Interviewer: The target is competence protein ComEA from unclassified Gammaproteobacteria.

Its sequence is: MQVADNSMSGSDQTAMESAKVNVNKATVKELMKVKGMSAAKARAMVAYRKKHGDFKSLDDMKNVKGFKKMTDEQMKEMQDQLTVE

The starting nanobody is: QVQLVESGGGLVQAGGSLRLSCAASGFTFPVWRMEWYRQAPGKEREGVALITRLGHGTRYADSVKGRFTISRDNAKNTVYLQMNSLKPEDTAVYYCNVVVEIGKNRYENYWGQGTQVTVSA

This is the structural model for those sequences.
């Protein structure tokens, strides 16, 4: 998801001060705190970024093992909690 | 036209509670994520709390975990932030933010005007 940041300050880009979980920096434990994120999915997310490099957008999550079976609704609810920055 | 109006701010002593409201008009829940942000004088705006578009997930900044609770009432097009155990460092203008997906990888960002919260020692 890309957030339109035309009026937002730079604080929205600070991973430590954000309510969202950064998929490129988070540990498996941190990812598991995301509603809908099982241990298996969290491990698959970390394995994916180690093999393929950082996620460029949350849309890349459709390529992660175990995520293709999610409904669009489930995926969007999960993605609302995540960021690539 | 989309509008977000925050209310419920004010002056409160440390340890007190406030409940902020963000009333939304001009669009339909639940097609968008809602967040609360805050900005203290001389500081950058920071994300405080988030509720997912269907309300199944909530997230909080570490600085407010256990003290603040975000919720939504889609029938009233309103999102709330219950703030308990307030500290002087919670003093800020609090903003409601909505991000709406308007197309593939296209999003619009809507902000309220903010409500002042002042927590005295």
């Amino acid at each position: 998801m890309q957030v339109a940041d035309n009026s937002m300050s730079g604080s929205d880009q600070t991973a430590m001060e954000s309510a969202k979980v950064n998929v490129n920096k988070a540990t498996v434990k941190e990812l598991m705190k995301v509603k809908g994120m099982s241990a298996a999915k969290a491990r698959a997310m970390v394995a994916y970024r180690k093999k393929h490099g950082d996620f460029k957008s949350l849309d890349d999550m459709k390529n992660v093992k175990g995520f293709k079976k999610m409904t669009d609704e489930q995926m969007k609810e999960m993605q609302d909690q995540l960021t690539v920055e | 036209q989309v509008q977000l109006v925050e209310s419920g701010g004010g002056l409160v002593q440390a340890g007190g509670s406030l409940r902020l409201s963000c009333a939304a008009s001009g669009f339909t829940f639940p097609v968008w994520r809602m967040e609360w942000y805050r900005q203290a004088p001389g500081k950058e705006r920071e994300g405080v709390a988030l509720i997912t578009r269907l309300g199944h997930g909530t997230r909080y900044a570490d600085s407010v975990k256990g003290r603040f609770t975000i919720s939504r009432d889609n029938a009233k097009n309103t999102v709330y932030l219950q703030m308990n155990s307030l500290k002087p460092e919670d003093t800020a203008v609090y903003y409601c933010n909505v991000v709406v997906e308007i197309g593939k990888n296209r999003y619009e960002n809507y902000w309220g005007q903010g409500t002042q919260v002042t927590v005295s020692a």

All structures and effects on binding described here are computed predictions, not laboratory measurements.

The first candidate is E108Q in CDR3, numbering each chain sequentially. What happens?

Designer: Predicted binding is essentially unchanged. Neither glutamate nor its neutral counterpart, glutamine, keeps a steady contact with the target, so this charge seems to matter little. The starting design remains the parent, the one each candidate is built from and compared with.

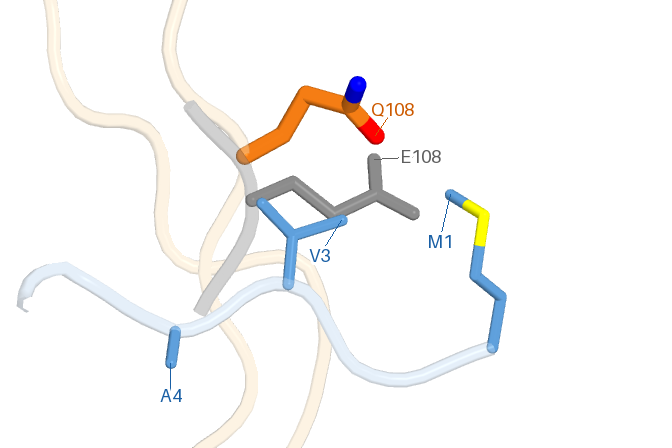
E108Q is shown with the old side chain in gray, the new in orange, and target Met1, Val3 and Ala4 in blue. These views use one predicted model apiece and draw its polar contacts as dashes; the text follows the consensus of the predictions, so the two can differ.

Interviewer: What about G55K, in CDR2?

Designer: Predicted binding is much weaker. The binder's Gly55 only grazes target Glu77, and with lysine the nanobody cannot be placed reliably. Opposite charges might attract, but the loop may need glycine's small size or backbone freedom.

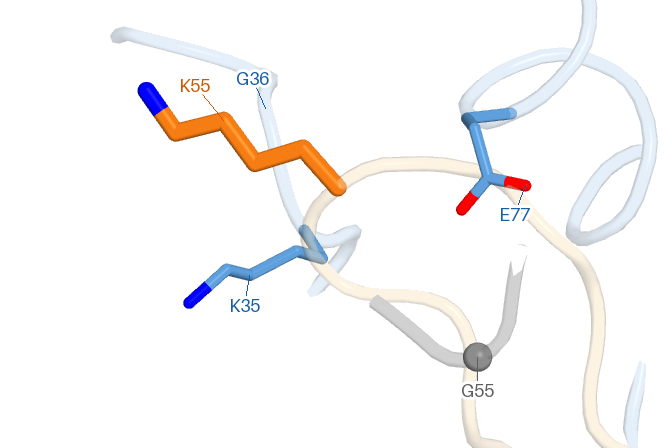
G55K is overlaid on the parent's pose beside target Lys35, Gly36 and Glu77.

Interviewer: And N109M, in CDR3?

Designer: It weakens predicted binding. The binder's Asn109 lightly brushes target Ala4 and Asp5, while the methionine version has an uncertain placement. Such faint contacts do not explain the loss.

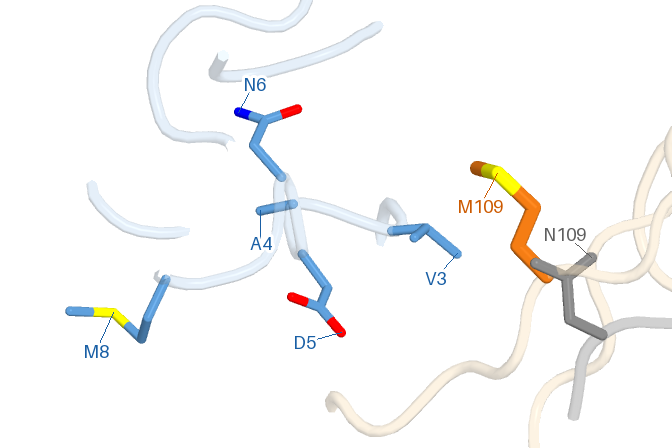
N109M appears with target Val3, Ala4, Asp5, Asn6 and Met8.

Interviewer: How does T52Y in CDR2 fare together with E101P in CDR3?

Designer: The pair gives far weaker predicted binding. In the parent, Thr52 hydrogen-bonds to target Glu77 and nestles against it, Asp80 and Gln81, while the binder's Glu101 forms a salt bridge with target Lys76. The candidate has no dependable pose. Tyrosine may be too bulky, and proline removes a charge and constrains the backbone, but their effects cannot be separated.

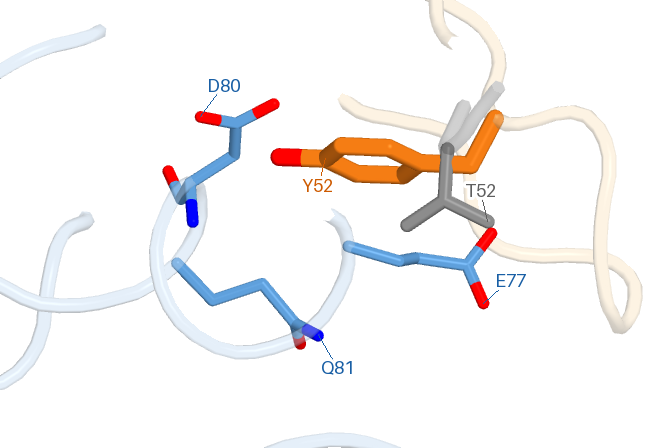
T52Y is shown with target Glu77, Asp80 and Gln81.

Interviewer: What does L54F do in CDR2?

Designer: Predicted binding is stronger, and this candidate becomes the parent. Like leucine, Phe54 rests against target Glu73 and Glu77 and hydrogen-bonds to the latter through its backbone. The pose shifts, adding packing between binder Arg53 and target Asp80, though also bringing binder Glu44 near the similarly charged target Asp12. The broad ring may cover the carbon stems of those helical glutamates better.

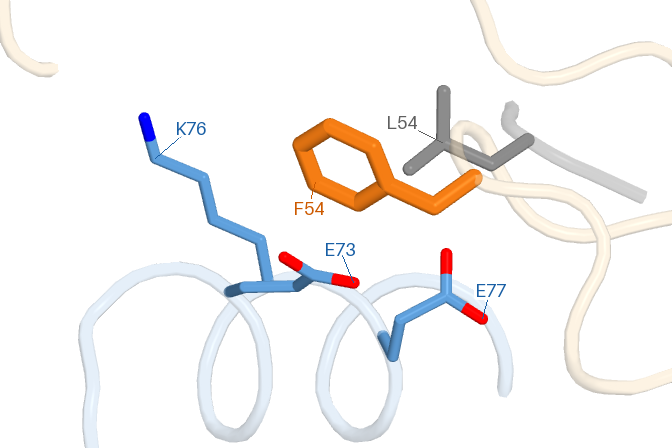
L54F appears beside target Glu73, Lys76 and Glu77.

Interviewer: In the same loop, what about R53A with F54R?

Designer: Binding is predicted to be much weaker. The parent's Arg53 lies against target Lys76 and Asp80, forming a salt bridge with the aspartate. Alanine cannot make that bridge, and F54R simultaneously replaces the ring covering target Glu73 and Glu77. No reliable pose emerges, and either change could be responsible.

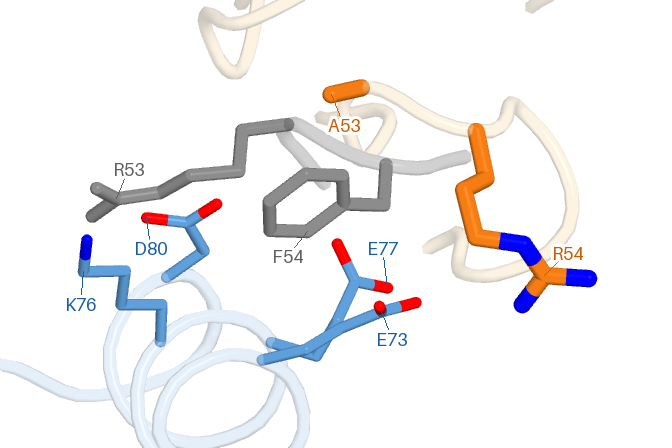
R53A and F54R are overlaid on the parent's pose with target Glu73, Lys76, Glu77 and Asp80.

Interviewer: What comes of A49V in the framework with R106E in CDR3?

Designer: Stronger predicted binding, so both are carried forward. Binder position 49 only skims target Ala19 before and after, and position 106 has no lasting contact either way. The binder's Gly47 switches its backbone hydrogen bond from target Glu17 to Ala19. Meanwhile, binder Glu44 loses its packing against target Met16, and binder Asp62 its backbone hydrogen bond to target Glu17. A subtle framework adjustment may help, but neither change can be credited alone.

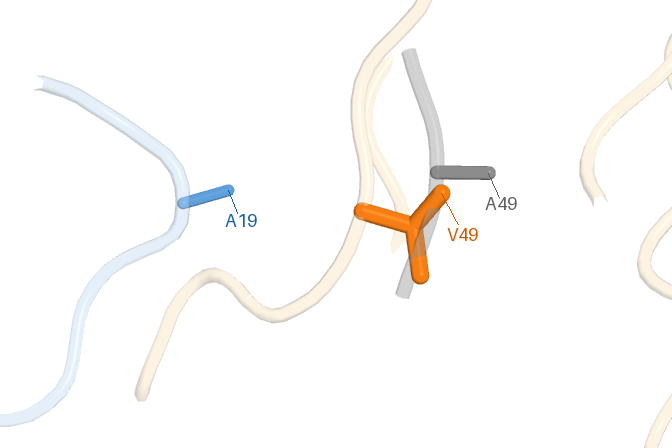
A49V is shown beside target Ala19.

Interviewer: How about L50T, in CDR2?

Designer: That makes predicted binding far weaker. The binder's Leu50 sits against target Lys20 and Gln81, whereas threonine leaves the pose uncertain. A shorter, more polar side chain probably fills that space poorly.

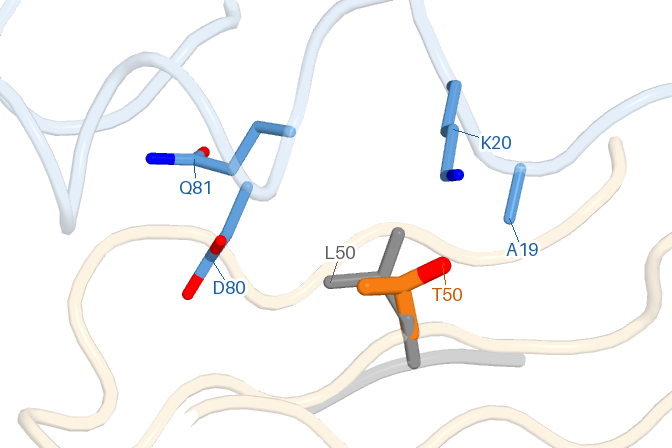
L50T is overlaid on the parent's pose with target Ala19, Lys20, Asp80 and Gln81.

Interviewer: And the framework change G47M, combined with R53Y in CDR2?

Designer: Predicted binding is much weaker, with no trustworthy placement. The parent's Gly47 bonds backbone to backbone with target Ala19, an approach that methionine might crowd. Tyrosine also lacks the charge with which binder Arg53 pairs with target Asp80. Either or both could matter.

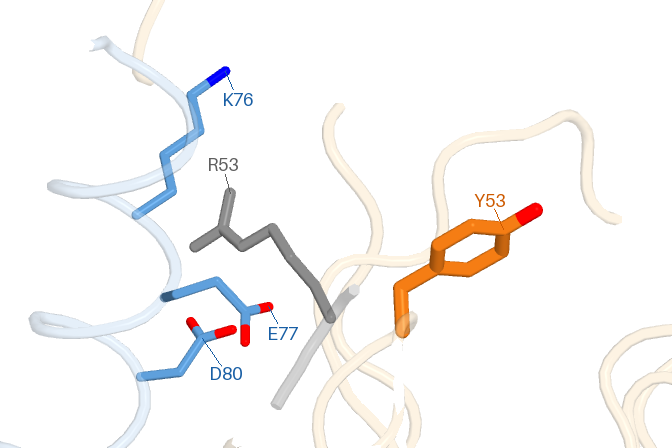
R53Y is overlaid on the parent's pose beside target Lys76, Glu77 and Asp80.

Interviewer: What happens with E46T, in the framework?

Designer: Predicted binding becomes stronger, making this the new parent. The binder's Glu46 sits near target Glu17, negative beside negative. Threonine instead hydrogen-bonds to that glutamate and packs against both it and target Met16. Binder Val48 also gains contact with target Glu17, and binder Ala61 with target Ser18. Relieving the repulsion plausibly lets the framework settle against this target loop.

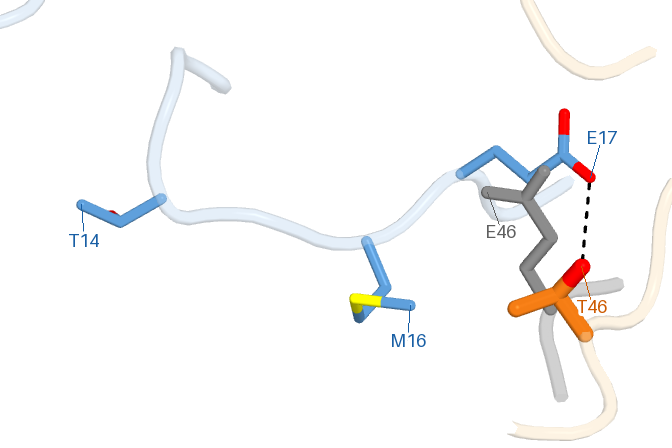
E46T appears with target Thr14, Met16 and Glu17.

Interviewer: What does E101D do in CDR3?

Designer: It leaves predicted binding far weaker. The binder's Glu101 has a salt bridge to target Lys76, but aspartate holds no steady contact, and the pose moves. The charge is the same and the side chain one carbon shorter, which suggests that reach matters.

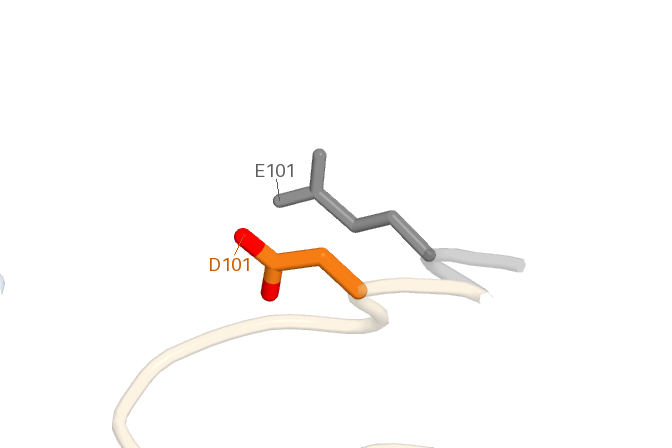
E101D is shown with the parent overlaid on the candidate's pose and no target residue close enough to draw.

Interviewer: And T52N, in CDR2?

Designer: Much weaker binding is predicted. Asparagine can form hydrogen bonds too, yet it yields no dependable pose. Threonine's compact, branched shape may be what lets it bond to target Glu77 while fitting against Asp80 and Gln81.

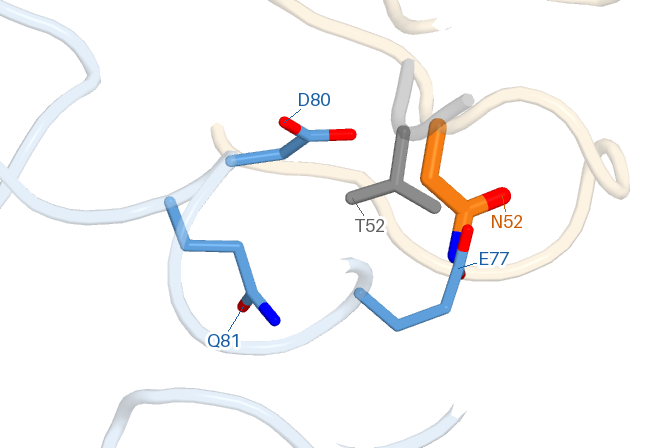
T52N is overlaid on the parent's pose with target Glu77, Asp80 and Gln81.

Interviewer: How do T52R and R53H fare together in that loop?

Designer: They make predicted binding far weaker, and the placement is unreliable. Arginine may overfill the space that binder Thr52 occupies beside target Glu77. Histidine, shorter and mostly neutral, is unlikely to reproduce the salt bridge from binder Arg53 to target Asp80. The blame cannot be divided, but moving the positive charge one position along does not preserve the fit.

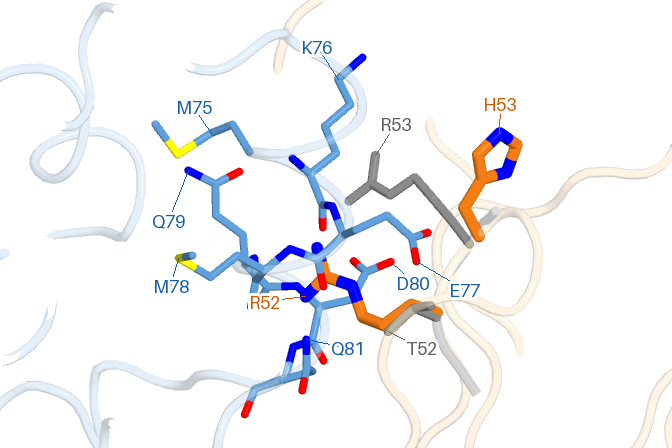
T52R and R53H are overlaid on the parent's pose along target Met75 through Gln81.

Interviewer: What about G55L, also in CDR2?

Designer: Predicted binding is much weaker here. Glycine scarcely meets target Glu77, yet leucine, like lysine earlier, leaves no convincing pose. Since both a hydrophobic and a charged replacement fare poorly, space or backbone shape is the likelier constraint.

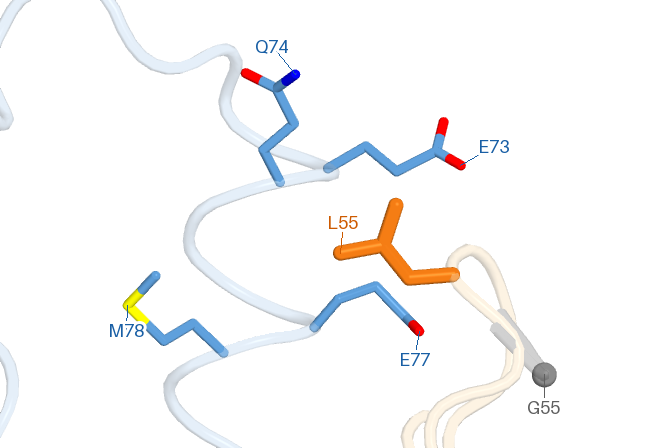
G55L is overlaid on the parent's pose near target Glu73, Gln74, Glu77 and Met78.

Interviewer: What is the effect of L50Y in CDR2?

Designer: Far weaker predicted binding. Tyrosine keeps leucine's contact with target Gln81 but loses Lys20, and the pose shifts. Binder Arg33 trades its salt bridge with target Asp80 for a hydrogen bond to that residue's backbone and packing against target Lys20. Target Glu17 loses both a salt bridge from binder Arg38 and the hydrogen bond from binder Thr46. Taken with L50T, this suggests a space suited to a medium-sized hydrophobic residue.

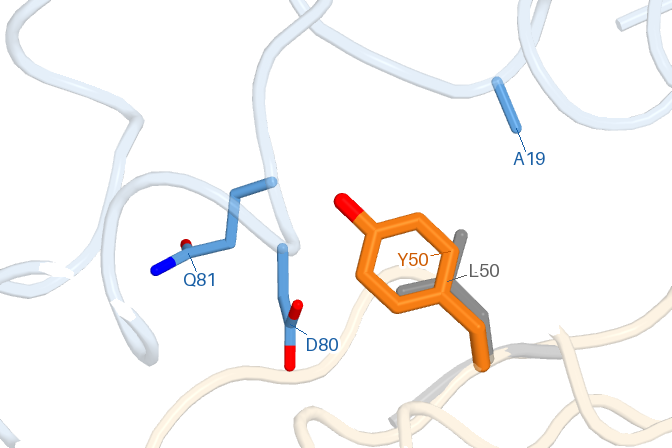
L50Y is shown with target Ala19, Asp80 and Gln81, the parent overlaid on the candidate's pose.

Interviewer: And F54H, in the same loop?

Designer: Predicted binding turns much weaker. Histidine keeps the packing and backbone hydrogen bond with target Glu77 and even adds a side-chain hydrogen bond, but it loses the packing against target Glu73 as the pose moves. Leucine and phenylalanine both span the two glutamates, so that coverage seems worth more than the added bond.

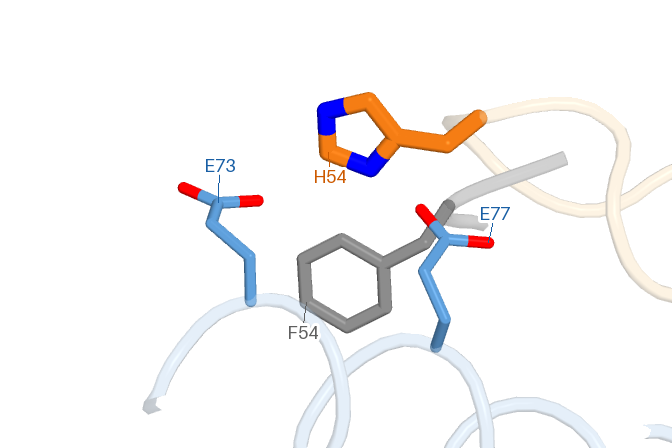
F54H is shown with target Glu73 and Glu77, the parent overlaid on the candidate's pose.

Interviewer: Which design is best overall?

Designer: The one carrying E46T, A49V, L54F and R106E. Its predicted binding is much stronger than the starting design's, and its interface is modelled with confidence.

Its sequence is: QVQLVESGGGLVQAGGSLRLSCAASGFTFPVWRMEWYRQAPGKERTGVVLITRFGHGTRYADSVKGRFTISRDNAKNTVYLQMNSLKPEDTAVYYCNVVVEIGKNEYENYWGQGTQVTVSA

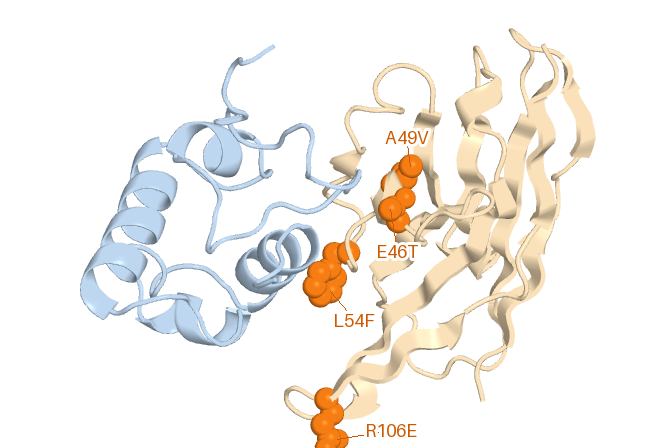
The final complex shows the target in pale blue, the binder in pale orange and the changed side chains as orange spheres.

Interviewer: What does this target want from a binder?

Designer: The predictions favor a CDR2 fitted closely to the target's helical Glu73, Lys76, Glu77, Asp80 and Gln81. On the binder, that means medium-sized hydrophobic Leu50, compact hydrogen-bonding Thr52, positively charged Arg53, a broad nonpolar ring at 54 and glycine at 55. Around it, salt bridges join binder Glu101 to target Lys76, binder Arg33 to target Asp80, and binder Glu35 to target Lys20, though no candidate changes the latter two pairs.

The framework contributes along the target loop from Met16 to Ala19. There the predictions favor a small, neutral hydrogen-bonding residue at binder position 46, with Gly47 pairing through its backbone. They argue against a negative charge at 46, shortening Glu101, adding a side chain at 55, markedly shrinking or enlarging Leu50, and trading the packing of Phe54 for an extra hydrogen bond.